A minibinder for a FAS1-like dehydratase domain

A tryptophan on a surface helix was the most distinctive residue of the chosen site on the target, a FAS1-like dehydratase domain-containing protein. Its broad indole ring lay beside a patch of nonpolar side chains bordered by charged ones. The binder was a helical minibinder of 91 residues. All structures and binding outcomes described here were computed, and none was checked by experiment.

Target sequence, possibly one domain of the protein: MEVQQLNGQELPTGEISVERWKAFLWADATRNDEDAYRYEERAAELGEDGQLVPPTLCQHVAFEATGGIEATLGQVSDDWKSGAALGQLRVEFHAPMHVDEPYRVTGEIANIEQKDGSQGKLTIITYAYEVTTTDDEPVYDLEADLILMDT

Starting binder sequence: NNEDNKKEVIKIFKEIIKLLKELKKAVKNGGDPKEVERLYEEMQKNAERFIIVVRKNGDDDDDKDEIMKFAIIQILDEAQKLVKKYKKKNQ

Here is the predicted structure of the unmutated complex.
């Protein structure tokens, strides 16, 4: 399949919530010392109505909500497991995310670029995501570059 | 005390793996949804306890603890997907 034909293709729309354990463990694994990502009580001290979700989960949340790696990469490459890497992430936050709250995610393939790299040809696929509350209030916008290495 | 904490870390990690195996079996055998939820919740509690015990070891730990943190995240992601699929199947 010609990869350029996928440009503009919509991903499955999804709904997702982040559970407490994921925010907790992600904050700890990424050495984030803000305990509002671990404990609701600390988040309340900061004026938040619920435990916060680390911003560093933004790509994981958007990716999982829109069908995960199989839905996004399976259409682009038959061998994504051996030659795919995450590139640049570009995110704009409008509001914080809270644990156990539902969010709506839409996404699309926004751009496909092919380049000559040091290790052969690279295909750079840009996924664009929109994350909102279920009432369509904006939470964040994300572009994520995925790099396929095909030599 | 650091030796006791290191033994406890490994014990908790093994318990999380055991709970995943029990969860997989419960899902495969069409087990009680309440038991599936209990196993998932127990995994979450053990994962948080793992982090608390690891923190008592201080900063002179090795790369093994870091690897286990990411492994636990992956294990719980697998468990979460199983539980979500099971709930959907039983709606």
């Amino acid at each position: 399949m010609e990869v350029q034909q996928l440009n503009g293709q919509e991903l499955p729309t999804g709904e997702i919530s982040v559970e407490r354990w994921k925010a907790f463990l992600w904050a700890d694994a990424t050495r984030n010392d803000e305990d509002a990502y671990r404990y609701e009580e600390r988040a309340a001290e900061l004026g938040e109505d619920g435990q916060l979700v680390p911003p560093t989960l933004c790509q994981h949340v958007a990716f999982e909500a829109t069908g995960g790696i199989e839905a996004t990469l399976g259409q682009v490459s038959d061998d994504w497991k051996s030659g795919a890497a995450l590139g640049q992430l570009r995110v704009e936050f409008h509001a914080p995310m809270h644990v156990d709250e539902p969010y709506r995610v839409t996404g699309e393939i926004a751009n496909i670029e092919q380049k000559d790299g040091s290790q052969g040809k690279l295909t750079i696929i840009t996924y664009a995501y929109e994350v909102t509350t279920t009432d369509d209030e904006p939470v964040y916008d994300l572009e994520a570059d995925l790099i396929l290495m095909d030599t | 005390n650091n030796e006791d904490n290191k033994k406890e870390v490994i014990k908790i990690f093994k318990e999380i793996i055991k709970l995943l195996k029990e969860l997989k079996k419960a899902v495969k055998n069409g087990g009680d949804p309440k038991e599936v939820e209990r196993l998932y919740e127990e995994m979450q509690k053990n994962a948080e306890r793992f982090i608390i015990v690891v923190r008592k070891n201080g900063d002179d730990d090795d790369d093994k603890d870091e690897i286990m943190k990411f492994a636990i995240i992956q294990i719980l992601d697998e468990a979460q997907k199983l539980v979500k699929k099971y709930k959907k199947k039983n709606q």

The binder met the site with its second and third helices. Its Tyr40, Gln44, Leu76 and Gln80 surrounded that tryptophan, the target's Trp21, while its Ala47, Ile51 and Ile73 covered the target's Leu25. Each trial altered the best design so far, called the incumbent, and was judged against it.

The first trial put valine in place of Ile51, on the binder's second helix, and the predicted effect was to strengthen binding. Isoleucine had rested against the target's Phe24, Leu25 and Asp28. Valine, one carbon smaller, stayed against Phe24 and Asp28 but let go of Leu25. The contacts alone did not explain the gain, though the smaller branched side chain may have fitted more comfortably. The Val51 design became the incumbent.

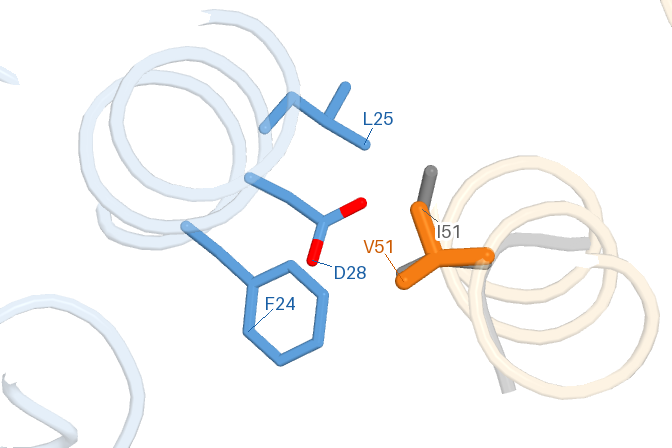
Valine in place of Ile51 beside the target's Phe24, Leu25 and Asp28, with the old side chain gray, the new one orange and target residues blue. Here and below, any dashes link polar atoms that lie close in one sampled model; the text follows the consensus of the predictions, so the two can differ.

With alanine in place of Glu48, on the same helix, the target was predicted to be bound far more weakly than by the incumbent. Glutamate had done two jobs, forming a salt bridge with the target's Arg20 and lying against its Phe24. Alanine's methyl group maintained neither, which suggested that the position needed reach, charge or both. Glu48 stayed.

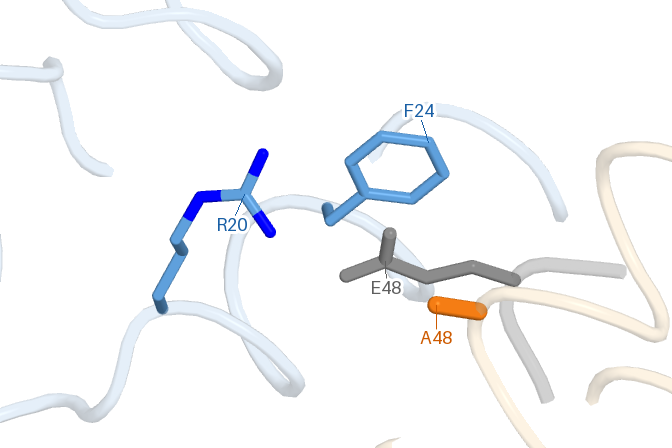
Alanine in place of Glu48, with the target's Arg20 and Phe24.

Tyrosine in place of Asp60, in a binder loop, left predicted binding essentially as it was. The aspartate had only grazed the target's Arg31, and the tyrosine found no lasting partner. There was apparently little to lose or gain at this edge, and the substitution was not kept.

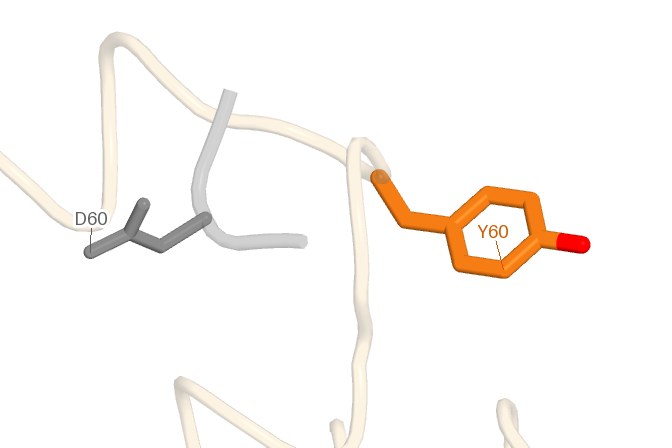
Tyrosine in place of Asp60, with the old binder laid onto the new pose and no target residue near enough to draw.

The next trial combined tryptophan in place of Tyr40 with lysine in place of Asp77, and lowered the computed affinity. Tyr40 had hydrogen-bonded to the target's Glu19 and Trp21, whereas the bulkier tryptophan simply leaned on Trp21. On the third helix, reversing the charge at 77 removed a salt bridge to the target's Lys22 and left only a faint contact with Trp21. The binder also lost packing against the target's Trp26 and Ala29. Either substitution could have been responsible, and both were dropped.

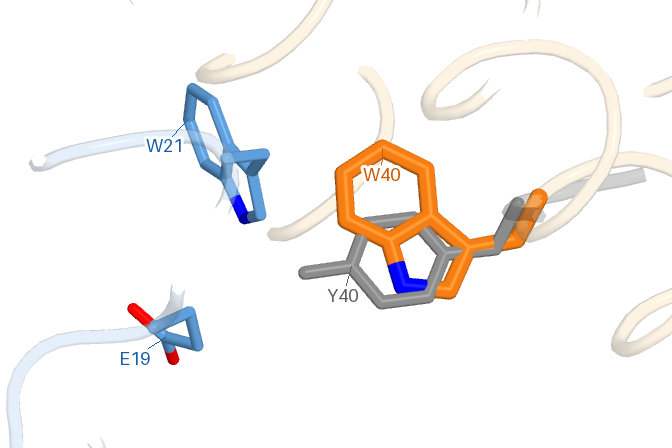
Tryptophan in place of Tyr40, with the target's Glu19 and Trp21.

Valine in place of Lys69, together with arginine in place of Asp77, made the modelled binder hold the target less tightly. Lys69 had lain along the target's Asp28 and Ala29, pairing its charge with Asp28; valine kept only the Ala29 contact. Arg77 reached the target's His60 and formed a salt bridge with its Glu64, but brought positive charge close to its Lys22. The new pairing seemingly did not repay these costs, and the incumbent stood.

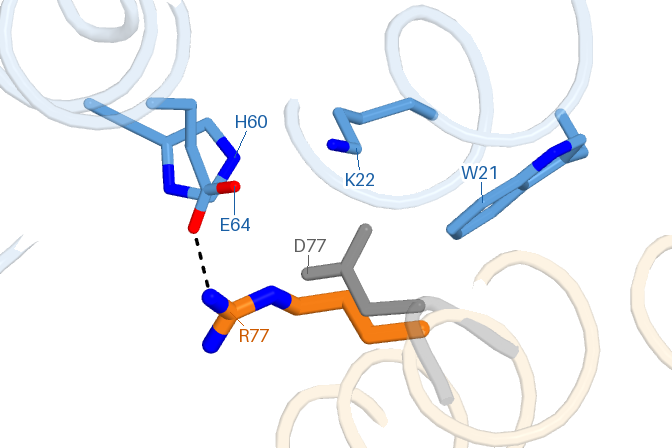
Arginine in place of Asp77, with the target's Trp21, Lys22, His60 and Glu64.

The predicted effect of glutamate in place of Gln44 and valine in place of Leu76 was to weaken binding greatly. Both original residues had flanked the target's Trp21. Val76 still touched the ring, but Glu44 left it and placed a negative charge near the target's Glu19. The binder shifted, and its Tyr40 lost the hydrogen bonds to Glu19 and Trp21. Charge repulsion was a plausible cause, although the shorter side chain at 76 may have contributed. Neither was kept.

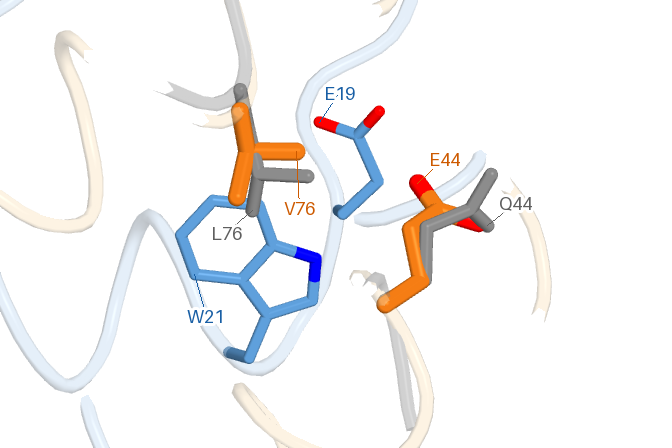
Glutamate in place of Gln44 and valine in place of Leu76, with the target's Glu19 and Trp21 and the old binder laid onto the new pose.

With histidine in place of Tyr40 and tyrosine in place of Lys84, the target was expected to be bound much less well. The variant could not be placed on the target with confidence, so its contacts were unknown. Lys84 had only brushed the target's Glu19, while Tyr40 had hydrogen-bonded to Glu19 and Trp21. The shorter histidine was thus the likelier culprit, though the pair could not prove it. Both were discarded.

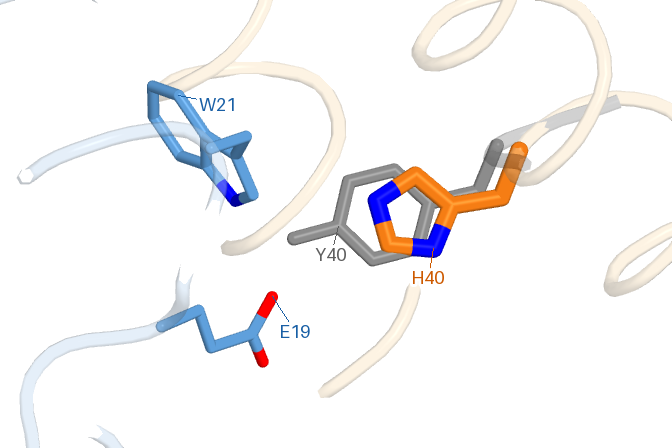
Histidine in place of Tyr40, with the target's Glu19 and Trp21 and the variant laid onto the earlier design's pose.

Leucine in place of Gln44 and alanine in place of Leu76 sharply reduced predicted binding. Both positions still touched the target's Trp21, and the binder's Asp77 now sat near the like charge of the target's Glu64. Touching the indole was evidently not enough: alanine offered it much less surface than leucine had, and position 44 had lost its polar amide. The incumbent was retained.

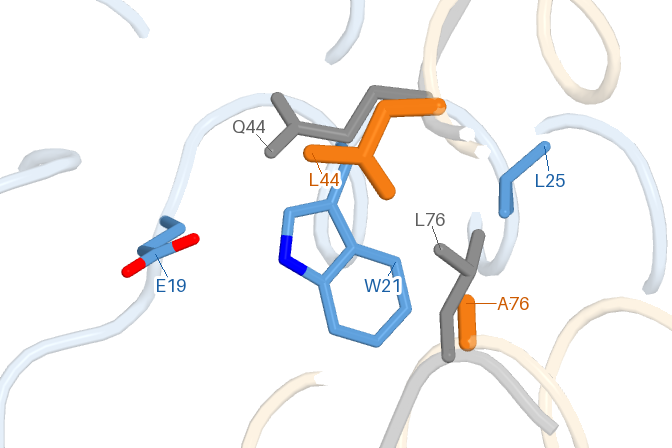
Leucine in place of Gln44 and alanine in place of Leu76, with the target's Glu19, Trp21 and Leu25.

In silico, isoleucine in place of Glu66 and lysine in place of Gln80, both on the third helix, hardly altered affinity. Ile66 gave up a salt bridge to the target's Arg31 for glancing contacts with Ala29 and Arg31. Gln80 had hydrogen-bonded to the target's Glu19 and rested on Trp21; lysine instead formed a salt bridge with Glu19 but came close to the target's positive Lys22. Gains and losses may have cancelled, and the pair was not adopted.

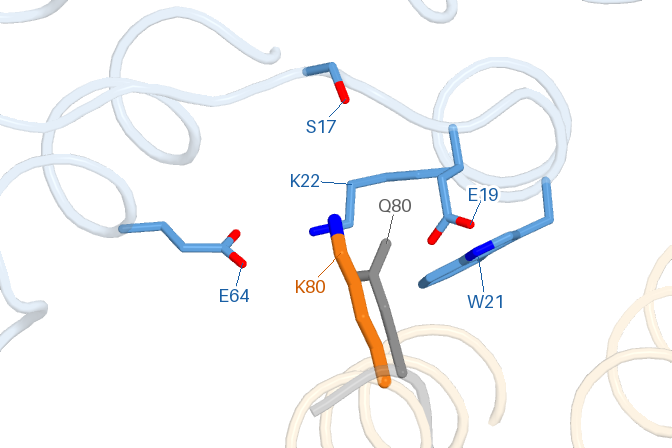
Lysine in place of Gln80, with the target's Ser17, Glu19, Trp21, Lys22 and Glu64.

Alanine in place of Tyr40, with glutamine in place of Glu66, gave a far looser predicted hold on the target. Ala40 lost tyrosine's hydrogen bonds and made no persistent contact. Gln66 exchanged the salt bridge to the target's Arg31 for hydrogen bonds to the backbone of its Asp28 and Ala29. The binder moved, breaking the pairing of its Glu48 with the target's Arg20. Since Glu66 had just been replaced without net harm, suspicion fell mainly on the loss of tyrosine. Both substitutions were dropped.

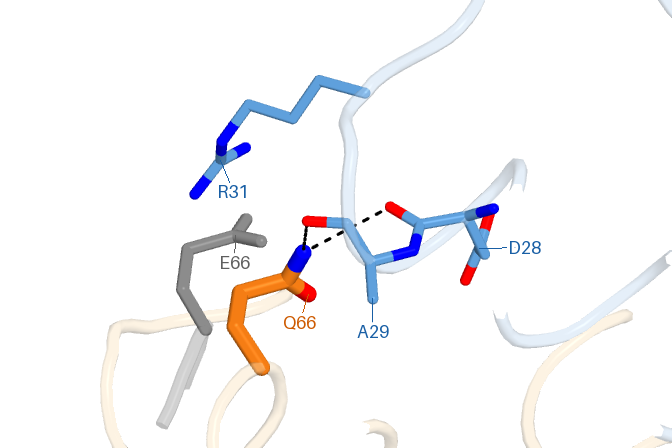
Glutamine in place of Glu66, with the target's Asp28, Ala29 and Arg31.

The computed effect of methionine in place of Lys69 and valine in place of Ile73 was a severe weakening of binding. No reliable arrangement of the complex emerged. Methionine could not reproduce lysine's salt bridge to the target's Asp28, and valine offered less bulk where isoleucine had covered the target's Leu25 and Trp26. Their separate effects were unknown, and neither was kept.

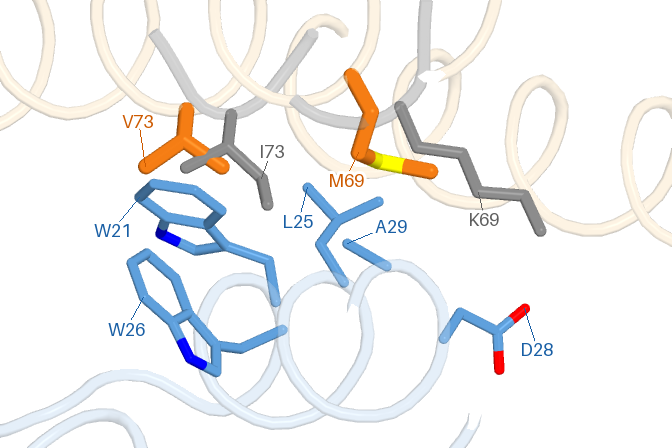
Valine in place of Ile73 and methionine in place of Lys69, with the target's Trp21, Leu25, Trp26, Asp28 and Ala29.

With lysine in place of Leu76 and phenylalanine in place of Gln80, the target was predicted to be bound far worse than by the incumbent. This complex, too, could not be modelled with confidence. Both original side chains had lain against the target's Trp21. Lysine brought charge to a nonpolar contact, and phenylalanine could not supply glutamine's hydrogen bond to the target's Glu19. Either might have disrupted the fit, and the incumbent stood.

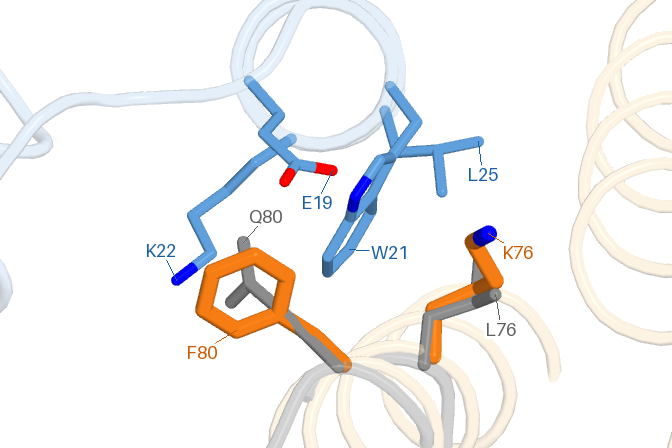
Phenylalanine in place of Gln80 and lysine in place of Leu76, with the target's Glu19, Trp21, Lys22 and Leu25 and the variant laid onto the earlier design's pose.

Isoleucine in place of Glu66, this time with methionine in place of Ile67, boosted predicted binding. As before, Ile66 surrendered the salt bridge and only skimmed the target's Ala29 and Arg31. Position 67 had no sustained contact with the target in either form. The contacts did not account for the improvement, and Ile66 had brought no net gain alongside Lys80, so the credit belonged to the pair. Both joined Val51 in the new incumbent.

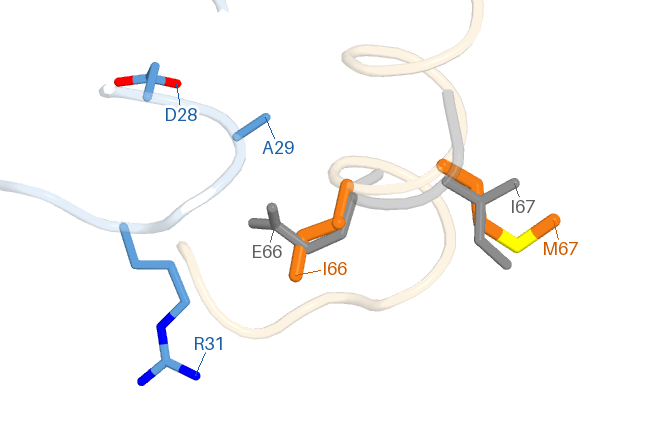
Isoleucine in place of Glu66 and methionine in place of Ile67, with the target's Asp28, Ala29 and Arg31.

Valine in place of Pro33 and isoleucine in place of Val54, both on the second helix, raised the computed affinity. Neither position engaged the target before or after, although a salt bridge seen in the starting design, from the binder's Lys81 to the target's Glu64, reappeared. The effect was presumably indirect, perhaps through the shape or internal packing of the helices. Both substitutions were carried forward.

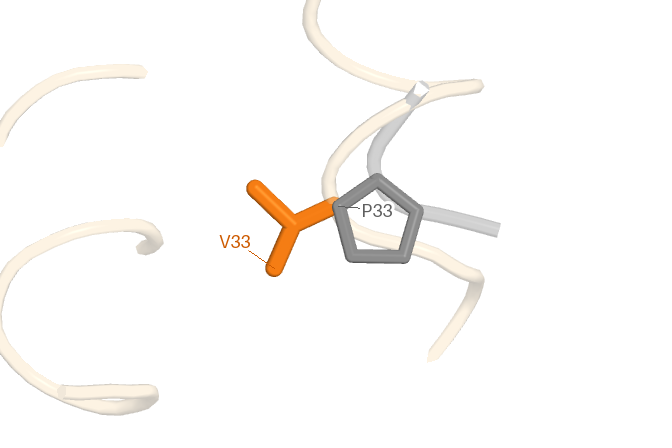
Valine in place of Pro33, with no target residue near enough to draw.

Asparagine in place of Asp59 and serine in place of Asp77 left the modelled binder holding the target about as tightly as before. Loop position 59 stayed clear of the target. Ser77 lost the salt bridge to the target's Lys22 and made only slight contact with Trp21 and Lys22. That bridge therefore appeared dispensable, at least with a small neutral replacement. The incumbent was unchanged.

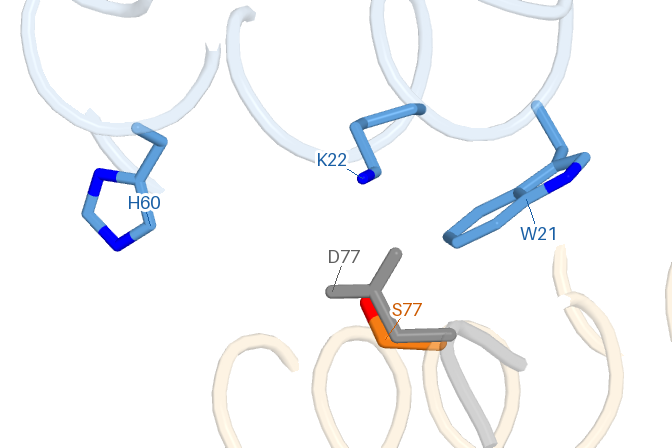
Serine in place of Asp77, with the target's Trp21, Lys22 and His60.

The predicted effect of methionine in place of Glu48 and valine in place of Ile73 was to weaken binding. Methionine spread across the target's Arg20, Trp21 and Phe24 but could not form glutamate's salt bridge with Arg20. Val73 kept the contacts with the target's Leu25 and Trp26 and added Trp21. Wider nonpolar contact had not helped. Together with the alanine result, this suggested that charge mattered at 48, though Val73 may have shared the blame. Neither was kept.

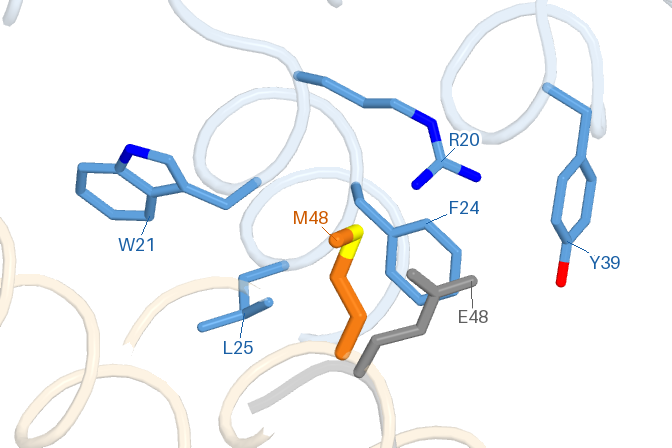
Methionine in place of Glu48, with the target's Arg20, Trp21, Phe24, Leu25 and Tyr39.

With valine in place of Ala47 and tyrosine in place of Asp77, the target was expected to be bound far more weakly. The variant had no dependable position on the target. Ala47 had sat against the target's Leu25, and Asp77 had paired with its Lys22. Both replacements were larger, and since serine had been tolerated at 77, crowding at one position or both seemed likelier than the lost charge as the cause. Both were discarded.

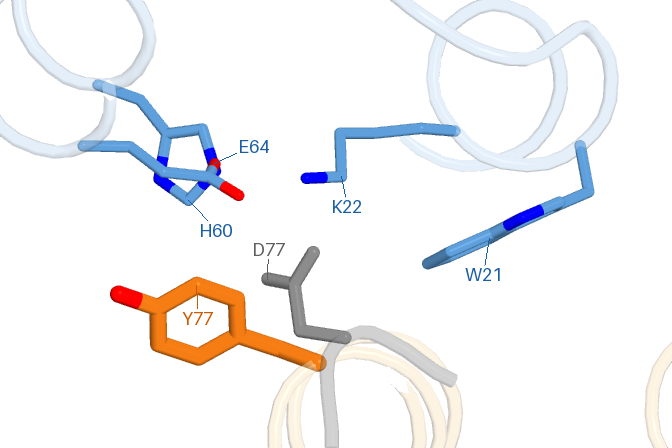
Tyrosine in place of Asp77, with the target's Trp21, Lys22, His60 and Glu64.

Aspartate in place of Gln44, with serine in place of Asp77, reduced predicted binding. Asp44 hydrogen-bonded to the target's Trp21 where glutamine had lain against it, but also put negative charge near the target's Glu19. Ser77 traded the Lys22 salt bridge for a hydrogen bond to the target's Glu64. The binder shifted and its Tyr40 lost its hydrogen bonds, much as with glutamate at 44. Given the earlier tolerance of Ser77, the acid at 44 was the probable cause. The pair was not adopted.

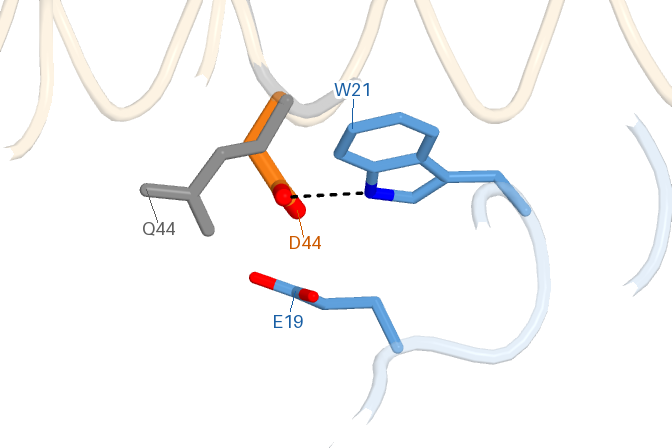
Aspartate in place of Gln44, with the target's Glu19 and Trp21 and the old binder laid onto the new pose.

The best design overall carried Val33, Val51, Ile54, Ile66 and Met67. Its interface was modelled with confidence, and it was predicted to bind far better than the starting design.

Final binder sequence: NNEDNKKEVIKIFKEIIKLLKELKKAVKNGGDVKEVERLYEEMQKNAERFVIVIRKNGDDDDDKDIMMKFAIIQILDEAQKLVKKYKKKNQ

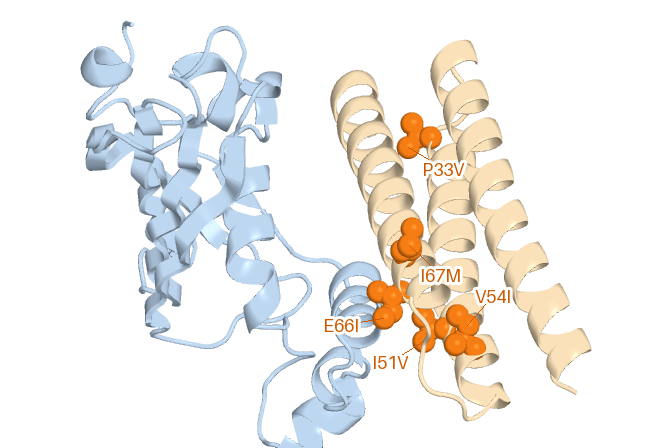
The whole final complex, with the target pale blue, the binder pale orange and side chains that differ from the start as orange spheres.

The predictions favored a binder that enclosed the target's Trp21 with Tyr40, Gln44, Leu76 and Gln80, combining leucine's nonpolar bulk with uncharged polar groups, and with Tyr40 and Gln80 hydrogen-bonding to the target's Glu19. Over the target's Phe24, Leu25 and Trp26 they favored modest nonpolar side chains: alanine at 47, valine at 51 and isoleucine at 73. At the border they favored Glu48 opposite the target's Arg20 and Lys69 opposite its Asp28, while position 77 accepted aspartate or serine. Only positions 48 and 51 among these were varied alone, so the other preferences were less certain.

The changes to avoid, on the same predictions, were replacing Tyr40 or Leu76, putting an acid at 44, removing the charge at 48 or 69, and placing a large or positive side chain at 77. The favored designs kept those central residues, trimmed position 51 and made their remaining changes at the margin of the interface or away from it.